Mutating a nanobody against a Sphingomonas DAGKc domain-containing protein

The target was a DAGKc domain-containing protein from Sphingomonas sp., and the sequence used may represent just one of its domains.

Target sequence: MSKVQRVALLSNPQSAGSIAELPRIRAFCAEHPHVFHYEVEEAGQVGAAMRSIARIRPALLAINGGKTTVEAALTELARLSPVLPPVAVIADGKVDALRRLLERAA

The site included a helical stretch of the target from K67 to A78, the loop and strand from P82 to V89, residues around L60, and both ends of the chain. The binder was a 120-residue nanobody (VHH) with three binding loops, CDR1 to CDR3. Both chains were numbered sequentially, without an antibody numbering scheme.

Starting nanobody: EVQLAESGGGLVEPGGSLRLSCAASGRVLGITLVGWGRQAPGKQRELVATIINEDMKFYVDSVKGRFTISRDNAKNTVYLQMNSLKPEDTAVYYCNANYLSLSGRWEVSWGQGTQVTVSS

Backbone model:
């Protein structure tokens, strides 16, 4: 029905900088209701988060996390679906990188 | 829209190598992911390898160490170097691109596929 595309954001910040940025990420997501924010605290929780994300069939999966988080997310997503959604990684967990990614869409 | 054209498939013996190419054309606001999937007879299509954003590479376990994905941005071309090929690698290989279209929507495009047959 709606033409508004859902965005799933998976956050697993592991650096001090990305952890410090997380409150700004949360505030951004609260102001953008098409962005569904899933937070985990360690890579072992990524699988369950990805199963939840897959259920909403996002038009974009944005990942706030490092290489290990991306690998875990893609591993689980590949098991769940033969077709990956568009995937983007948020540089250093910065809210400005997330904003630029989504504003290019709008 | 992005149009994708695969080439480089063929028949090889086990242990051999092939290099697949995927030429992309069309205008987009940006590409978030390029990659390769494959579909063996009677199976569902599965992911093989992908480049996310500009430089993060991911491979499924069955091809790690044997396949290498790369891209040439000047030529808008993605490559899959396939070494140490095995009969289970036999499949139609499809290139894909995930991107932000000119209309501002996140989209996925697939190519028509190129056949790879590894025959003992």
């Amino acid at each position: 029905m709606s033409k508004v595309q859902r965005v799933a954001l998976l956050s697993n910040p592991q650096s001090a900088g990305s952890i410090a940025e997380l409150p700004r990420i949360r505030a951004f997501c609260a102001e953008h209701p098409h962005v569904f924010h899933y937070e985990v605290e360690e890579a072992g929780q990524v699988g369950a988060a990805m199963r939840s994300i897959a259920r909403i069939r996002p038009a974009l999966l944005a990942i706030n996390g490092g290489k290990t988080t991306v690998e875990a997310a893609l591993t689980e997503l590949a098991r769940l679906s033969p077709v990956l959604p568009p995937v983007a990684v948020i540089a250093d967990g910065k809210v400005d990188a997330l904003r630029r990614l989504l504003e290019r869409a709008a | 829209e992005v149009q994708l054209a695969e080439s480089g498939g063929g028949l090889v013996e086990p242990g051999g190598s092939l290099r697949l190419s995927c030429a992309a054309s069309g205008r987009v606001l940006g590409i978030t992911l390029v990659g390769w999937g494959r579909q063996a007879p009677g199976k569902q299509r599965e992911l093989v390898a992908t480049i996310i954003n500009e430089d993060m590479k991911f491979y499924v376990d069955s091809v790690k160490g044997r396949f290498t994905i790369s891209r040439d941005n000047a030529k808008n071309t993605v490559y899959l170097q396939m070494n140490s090929l095995k009969p289970e690698d036999t499949a139609v290989y499809y290139c894909n691109a995930n991107y932000l279209s000119l209309s501002g929507r996140w989209e996925v495009s697939w190519g028509q596929g190129t056949q790879v047959t590894v025959s003992s």

All structures and outcomes here were computed, and no affinity was measured. Each mutant was made from the running best and compared with it.

Mutant 1. With E54D and D55G together in CDR2, predicted binding was stronger. Neither original residue had a steady contact with the target. The shorter D54 packed against target V89, replacing binder N53 there, while G55 stayed out of contact. Glycine may have eased a turn in the loop, but the two mutations were not tested separately. Both were carried forward.

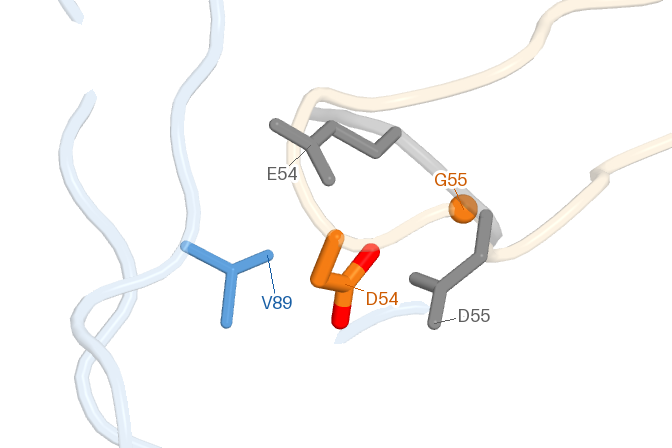
E54D and D55G near target V89, with the old binder laid onto the new pose, old side chains in gray, new ones in orange and target residues in blue. Each close-up shows one of several predicted models, with close polar atoms joined by dashes; only those that persist from model to model count as bonds in the text.

Mutant 2. G104W and R105H, in CDR3, made the modelled interaction much weaker. Binder G104 had shared a backbone hydrogen bond with target A106, whereas the tryptophan lay against target R104. Histidine lost the arginine's hydrogen bond to the backbone of target K3 and only grazed target Q5. Both terminal contacts suffered, so neither mutation could be blamed alone.

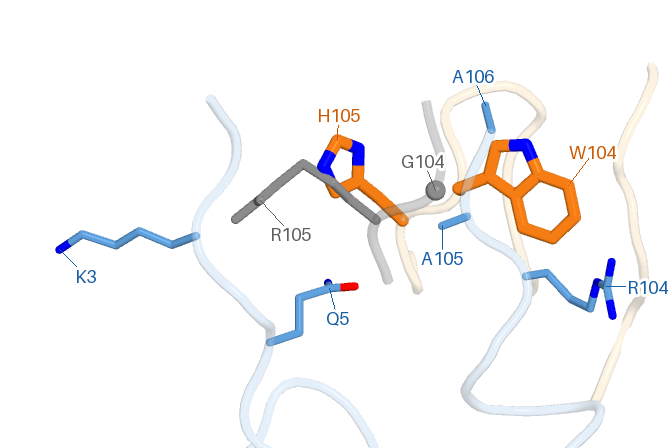
G104W and R105H with target K3, Q5, R104, A105 and A106.

Mutant 3. R105Q alone, in CDR3, was predicted to impair binding. Glutamine gave up the hydrogen bond to target K3 and merely brushed target Q5 and A106. Neighbouring binder W106 also stopped packing on target Q5, so the cost may have come from a wider loosening of this loop.

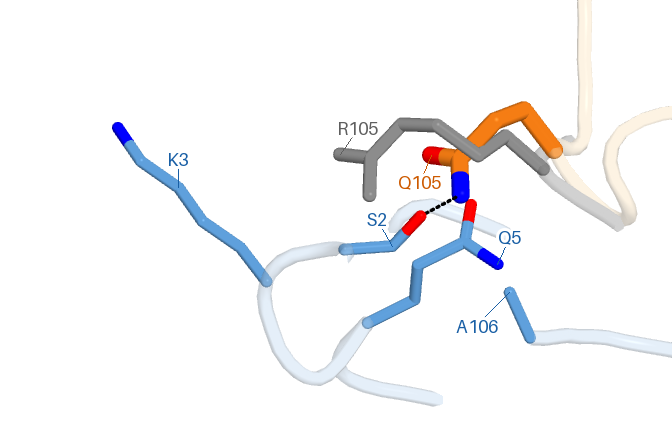
R105Q with target S2, K3, Q5 and A106.

Mutant 4. D54Y, in CDR2, was inferior by the score. Tyrosine kept the contact with target V89 and reached target A91, but binder I52 lost hold of target L74. The bulky ring may have displaced the loop, trading a central hydrophobic contact for a peripheral one.

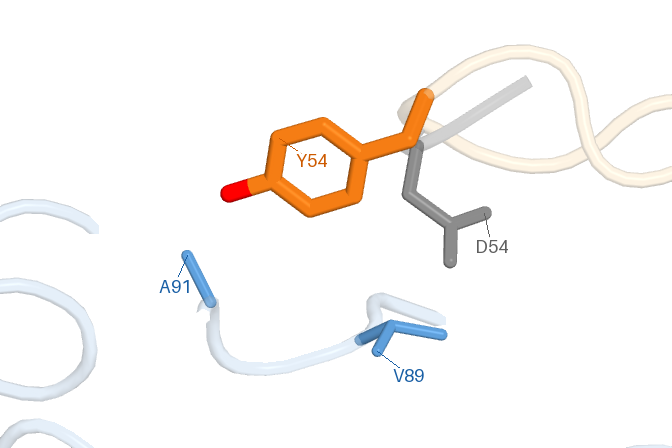
D54Y with target V89 and A91.

Mutant 5. Predicted binding was weaker with N98Y, at the base of CDR3. Asparagine had hydrogen-bonded to the backbone of target P85 and packed on P86. Tyrosine lost that bond and spread across target L84, P85 and P86, while binder V108 came off P86. The ring may have been too large for the space.

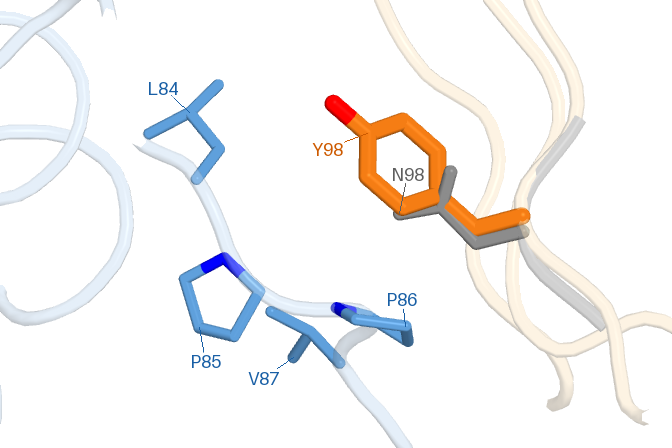
N98Y with target L84, P85, P86 and V87.

Mutant 6. N98A, at the same position, was predicted to improve binding. Alanine also gave up the hydrogen bond to target P85, but kept the packing on target P86 with no contacts lost elsewhere. Taken with the tyrosine result, this suggested that a small nonpolar group suited the proline-rich loop, and that asparagine's bond had not repaid the cost of burying an amide. This mutant became the running best.

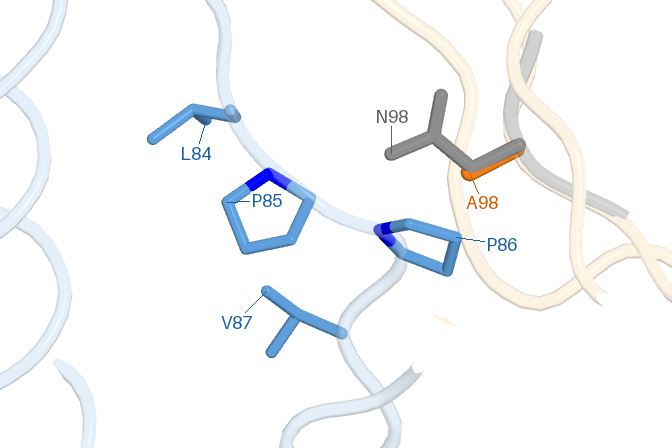
N98A with target L84, P85, P86 and V87.

Mutant 7. S103H, in CDR3, left predicted binding about the same. Serine and histidine each made only glancing contact with target A106, consistent with a position at the rim of the interface. Serine was retained.

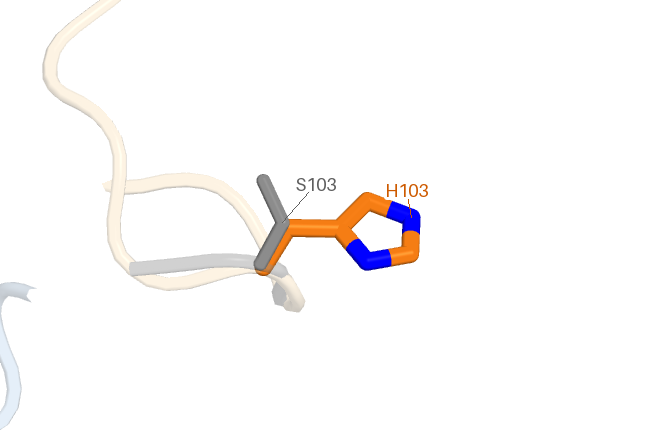
S103H, with no target residue near enough to draw.

Mutant 8. V34I, in CDR1, made no appreciable difference to the score. Neither side chain touched the target steadily, so the extra carbon had nothing to engage. The running best kept valine.

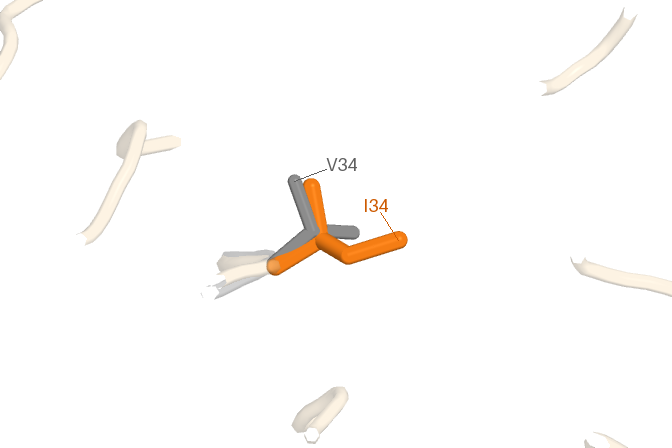
V34I, with no target residue within drawing range.

Mutant 9. When A98N was combined with L100R in CDR3, the modelled interaction got far weaker. The restored asparagine hydrogen-bonded to the backbone of target L84 and P85. Arginine bonded to the backbone of target L101 but gave up leucine's packing on target R104 and A105, and binder G104 lost its bond to target A106. Mutant 6 implied some cost from the reversion. A positive charge near target R104 may have added to it, though L100R was never tested alone.

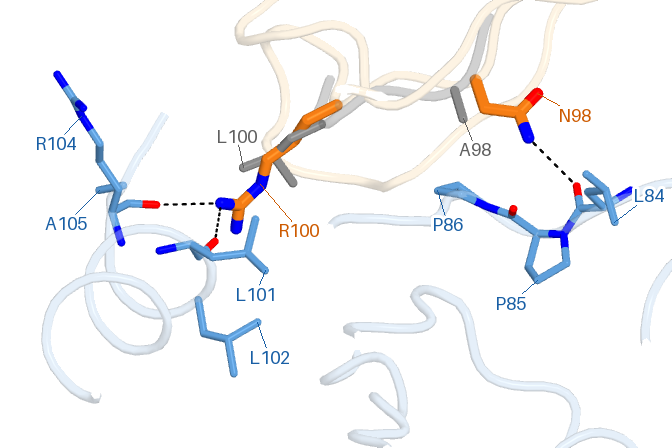
A98N and L100R with target L84, P85, P86, L101, R104 and A105.

Mutant 10. With R105S in CDR3, predicted binding was essentially unchanged. Serine lost the hydrogen bond to target K3 and scarcely touched target Q5, but the backbone of binder G104 gained a bond to Q5, perhaps compensating. Arginine's own contacts thus looked dispensable, and their loss was unlikely to be the whole explanation for mutant 3. Arginine stayed.

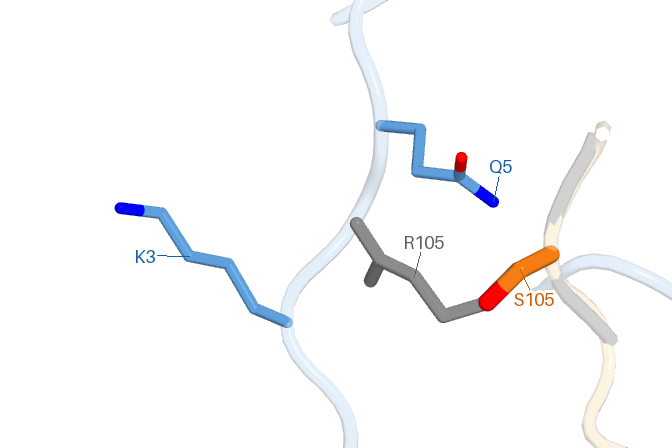
R105S with target K3 and Q5.

Mutant 11. The CDR1 pair L29D and T32A weakened the modelled interaction. Leucine had packed on target R104, and threonine had touched target A88 and hydrogen-bonded to the backbone of V87. Neither replacement held a steady contact, even though aspartate might have paired with the arginine. Contacts also shifted in the other loops, and the two mutations' contributions could not be separated.

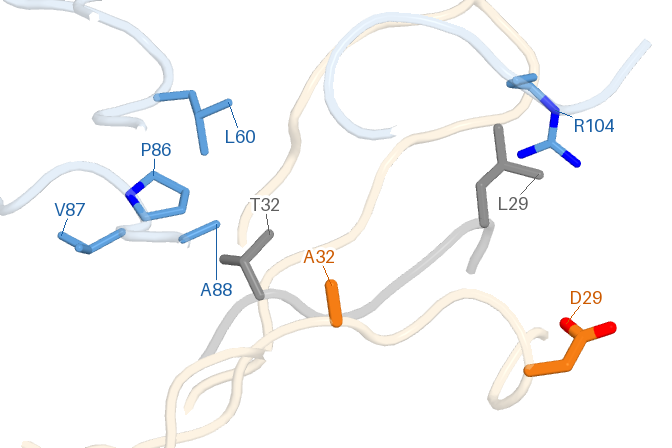
L29D and T32A with target P86, V87, A88 and R104.

Mutant 12. I52F, in CDR2, scored about level with the running best. Isoleucine had packed on target L74, and phenylalanine extended this to target V70, V87 and V89. However, binder N53 lost its contacts with target A88 and V89, and binder D54 also left V89. Broader hydrophobic packing apparently offset a poorer hold on the strand, and the mutation was not kept.

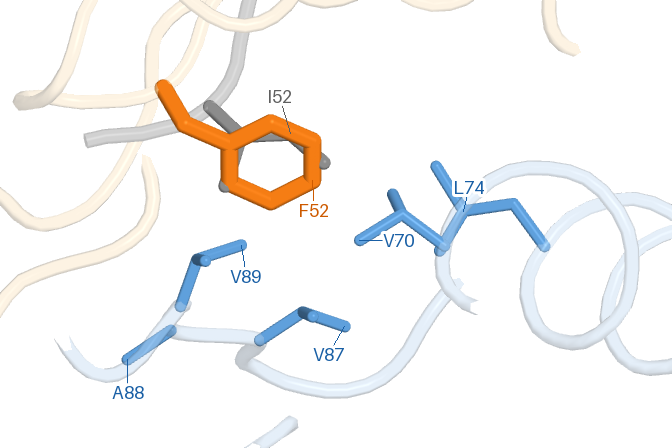
I52F with target V70, L74, V87, A88 and V89.

Mutant 13. L100D, in CDR3, gave weaker predicted binding. Aspartate formed salt bridges with target K3 and R104 in place of leucine's packing on target R104 and A105. As in mutant 9, the bond between binder G104 and target A106 disappeared. Salt bridges near solvent often yield little, and these seemed not to cover the losses.

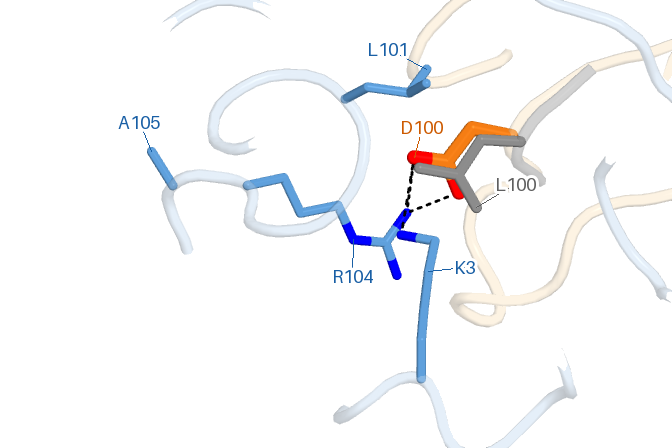
L100D with target K3, L101, R104 and A105.

Mutant 14. D54L, in CDR2, neither strengthened nor weakened the modelled interaction noticeably. Like tyrosine, leucine added target A91 to the existing contact with V89, but this time binder I52 stayed on target L74. The position apparently needed no charge and gained little from reaching A91. Aspartate remained.

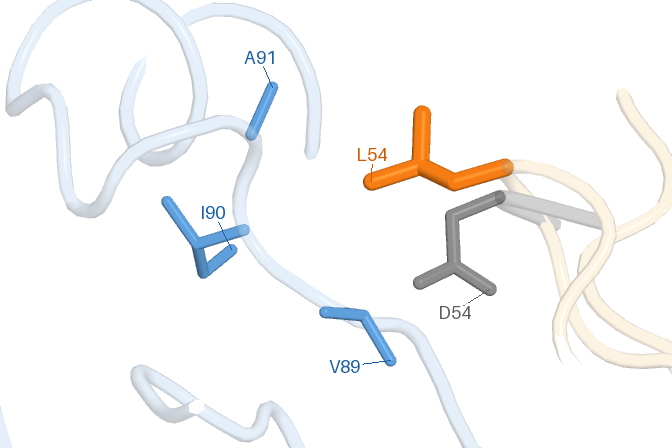
D54L with target V89, I90 and A91.

Mutant 15. M56E, in CDR2, was predicted to impair binding severely. Methionine had lain along target K67, V70 and E71, whereas glutamate barely reached K67. Binder I52 and D54 also lost their packing on target L74 and V89, respectively. A carboxylate was probably a poor match for nonpolar V70 and acidic E71, despite the nearby lysine.

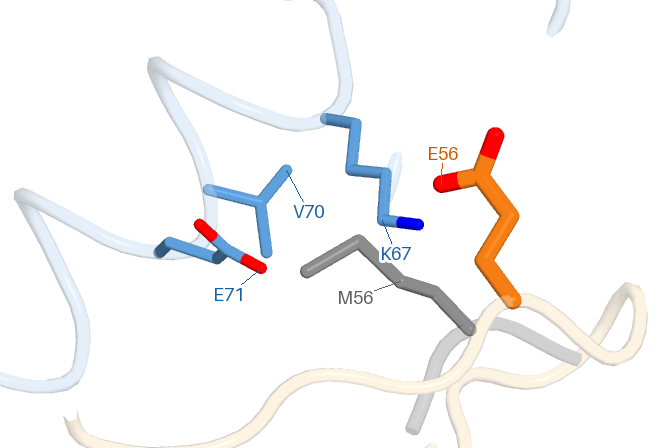
M56E with target K67, V70 and E71.

Mutant 16. After N53W in CDR2, the modelled interaction was weaker. Asparagine had packed on target A88 and hydrogen-bonded to the backbone of V89, but tryptophan found no steady contact. Binder T32 and D54 slipped off A88 and V89 as well. This strand edge seemed to suit a compact polar residue better than a large ring.

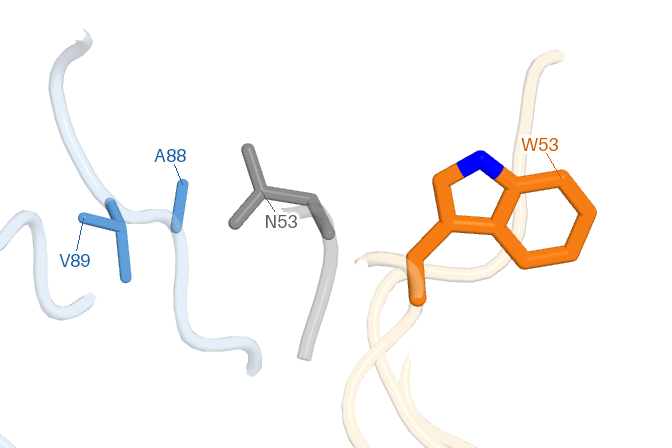
N53W with target A88 and V89.

Mutant 17. E107W, in CDR3, was far inferior by the score. Both glutamate and tryptophan only skimmed target P86, and no other contacts changed. The contacts did not explain this large drop.

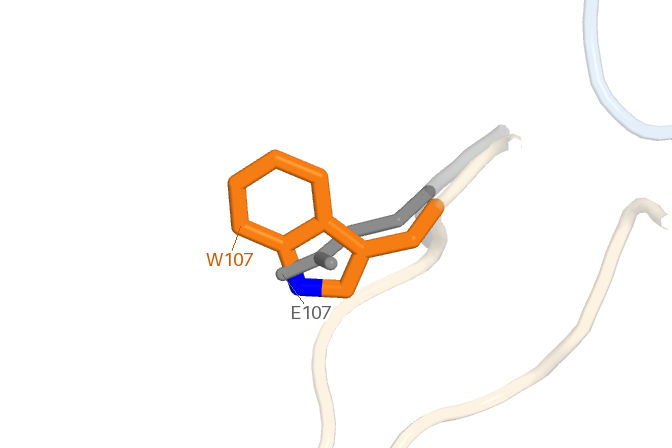
E107W, with no target residue close enough to show.

Mutant 18. L33M, in CDR1, strengthened predicted binding. Leucine had packed only on target V87, while methionine covered target L84, P86 and V87, although binder W106 gave up its contact with P86. The longer, unbranched side chain probably followed this nonpolar surface more closely. The mutation joined the running best.

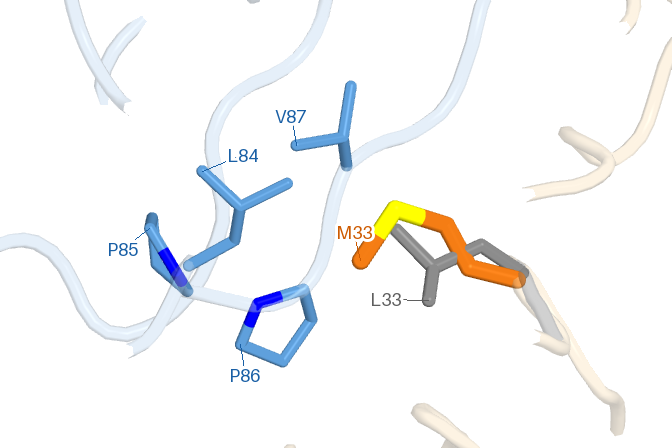
L33M with target L84, P85, P86 and V87.

Mutant 19. L100I, in CDR3, made predicted binding weaker. Isoleucine packed on target R104 and A105 just as leucine had. Binder L29 lost target R104, though binder I52 and W106 gained contacts. Branching closer to the backbone may have altered the fit, but the contacts gave no clear explanation. Leucine was kept.

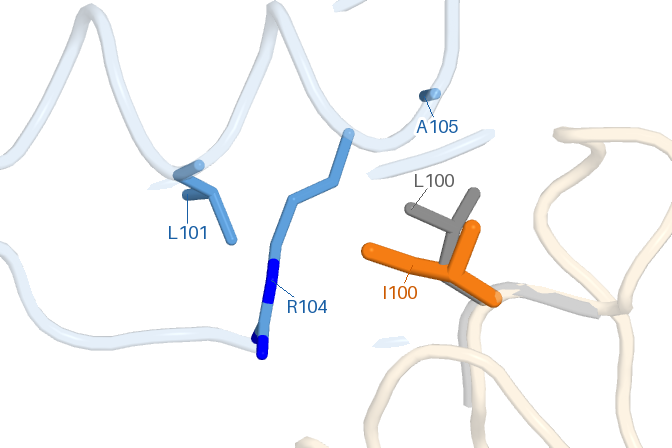
L100I with target L101, R104 and A105.

The overall best was mutant 18, which carried L33M, E54D, D55G and N98A. It was far superior to the starting nanobody by the score, and its interface was predicted with confidence.

Final nanobody: EVQLAESGGGLVEPGGSLRLSCAASGRVLGITMVGWGRQAPGKQRELVATIINDGMKFYVDSVKGRFTISRDNAKNTVYLQMNSLKPEDTAVYYCNAAYLSLSGRWEVSWGQGTQVTVSS

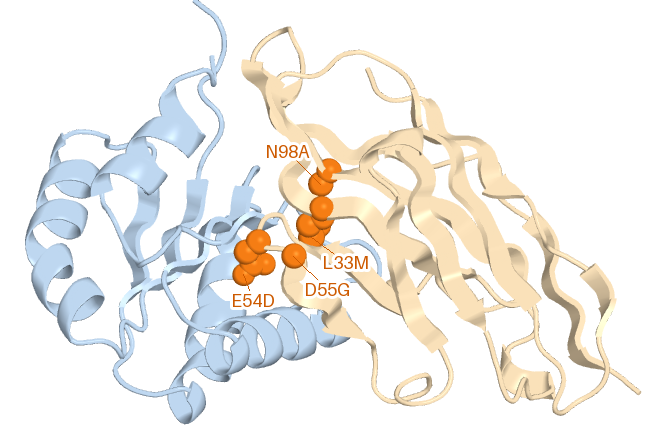
The final complex, with the target in pale blue, the binder in pale orange and side chains that differ from the start as orange spheres.

The predictions favored close nonpolar packing on target L84 to V87, with flexible methionine at binder position 33 and small alanine at 98. Binder T32 and N53 supplied compact polar groups for the backbone of target V87 and V89, beside the jointly favored D54 and G55. Against the target's K67 to T75 helix, the predictions preferred methionine to glutamate at binder position 56 and accepted isoleucine or phenylalanine at 52. At the target's C-terminus they favored binder L100, with binder G104 bonding to the backbone of target A106. Binder L47, F58, W106, V108 and W110 added hydrophobic contacts but were never varied.

The predictions argued against large aromatics at binder positions 53, 54, 98 and 107, acidic residues at 56 and 100, isoleucine at 100 and glutamine at 105. The pairs L29D with T32A, G104W with R105H, and A98N with L100R were also disfavored. Extra contacts or salt bridges did not ensure stronger predicted binding, particularly when they came at the expense of a neighbour's fit.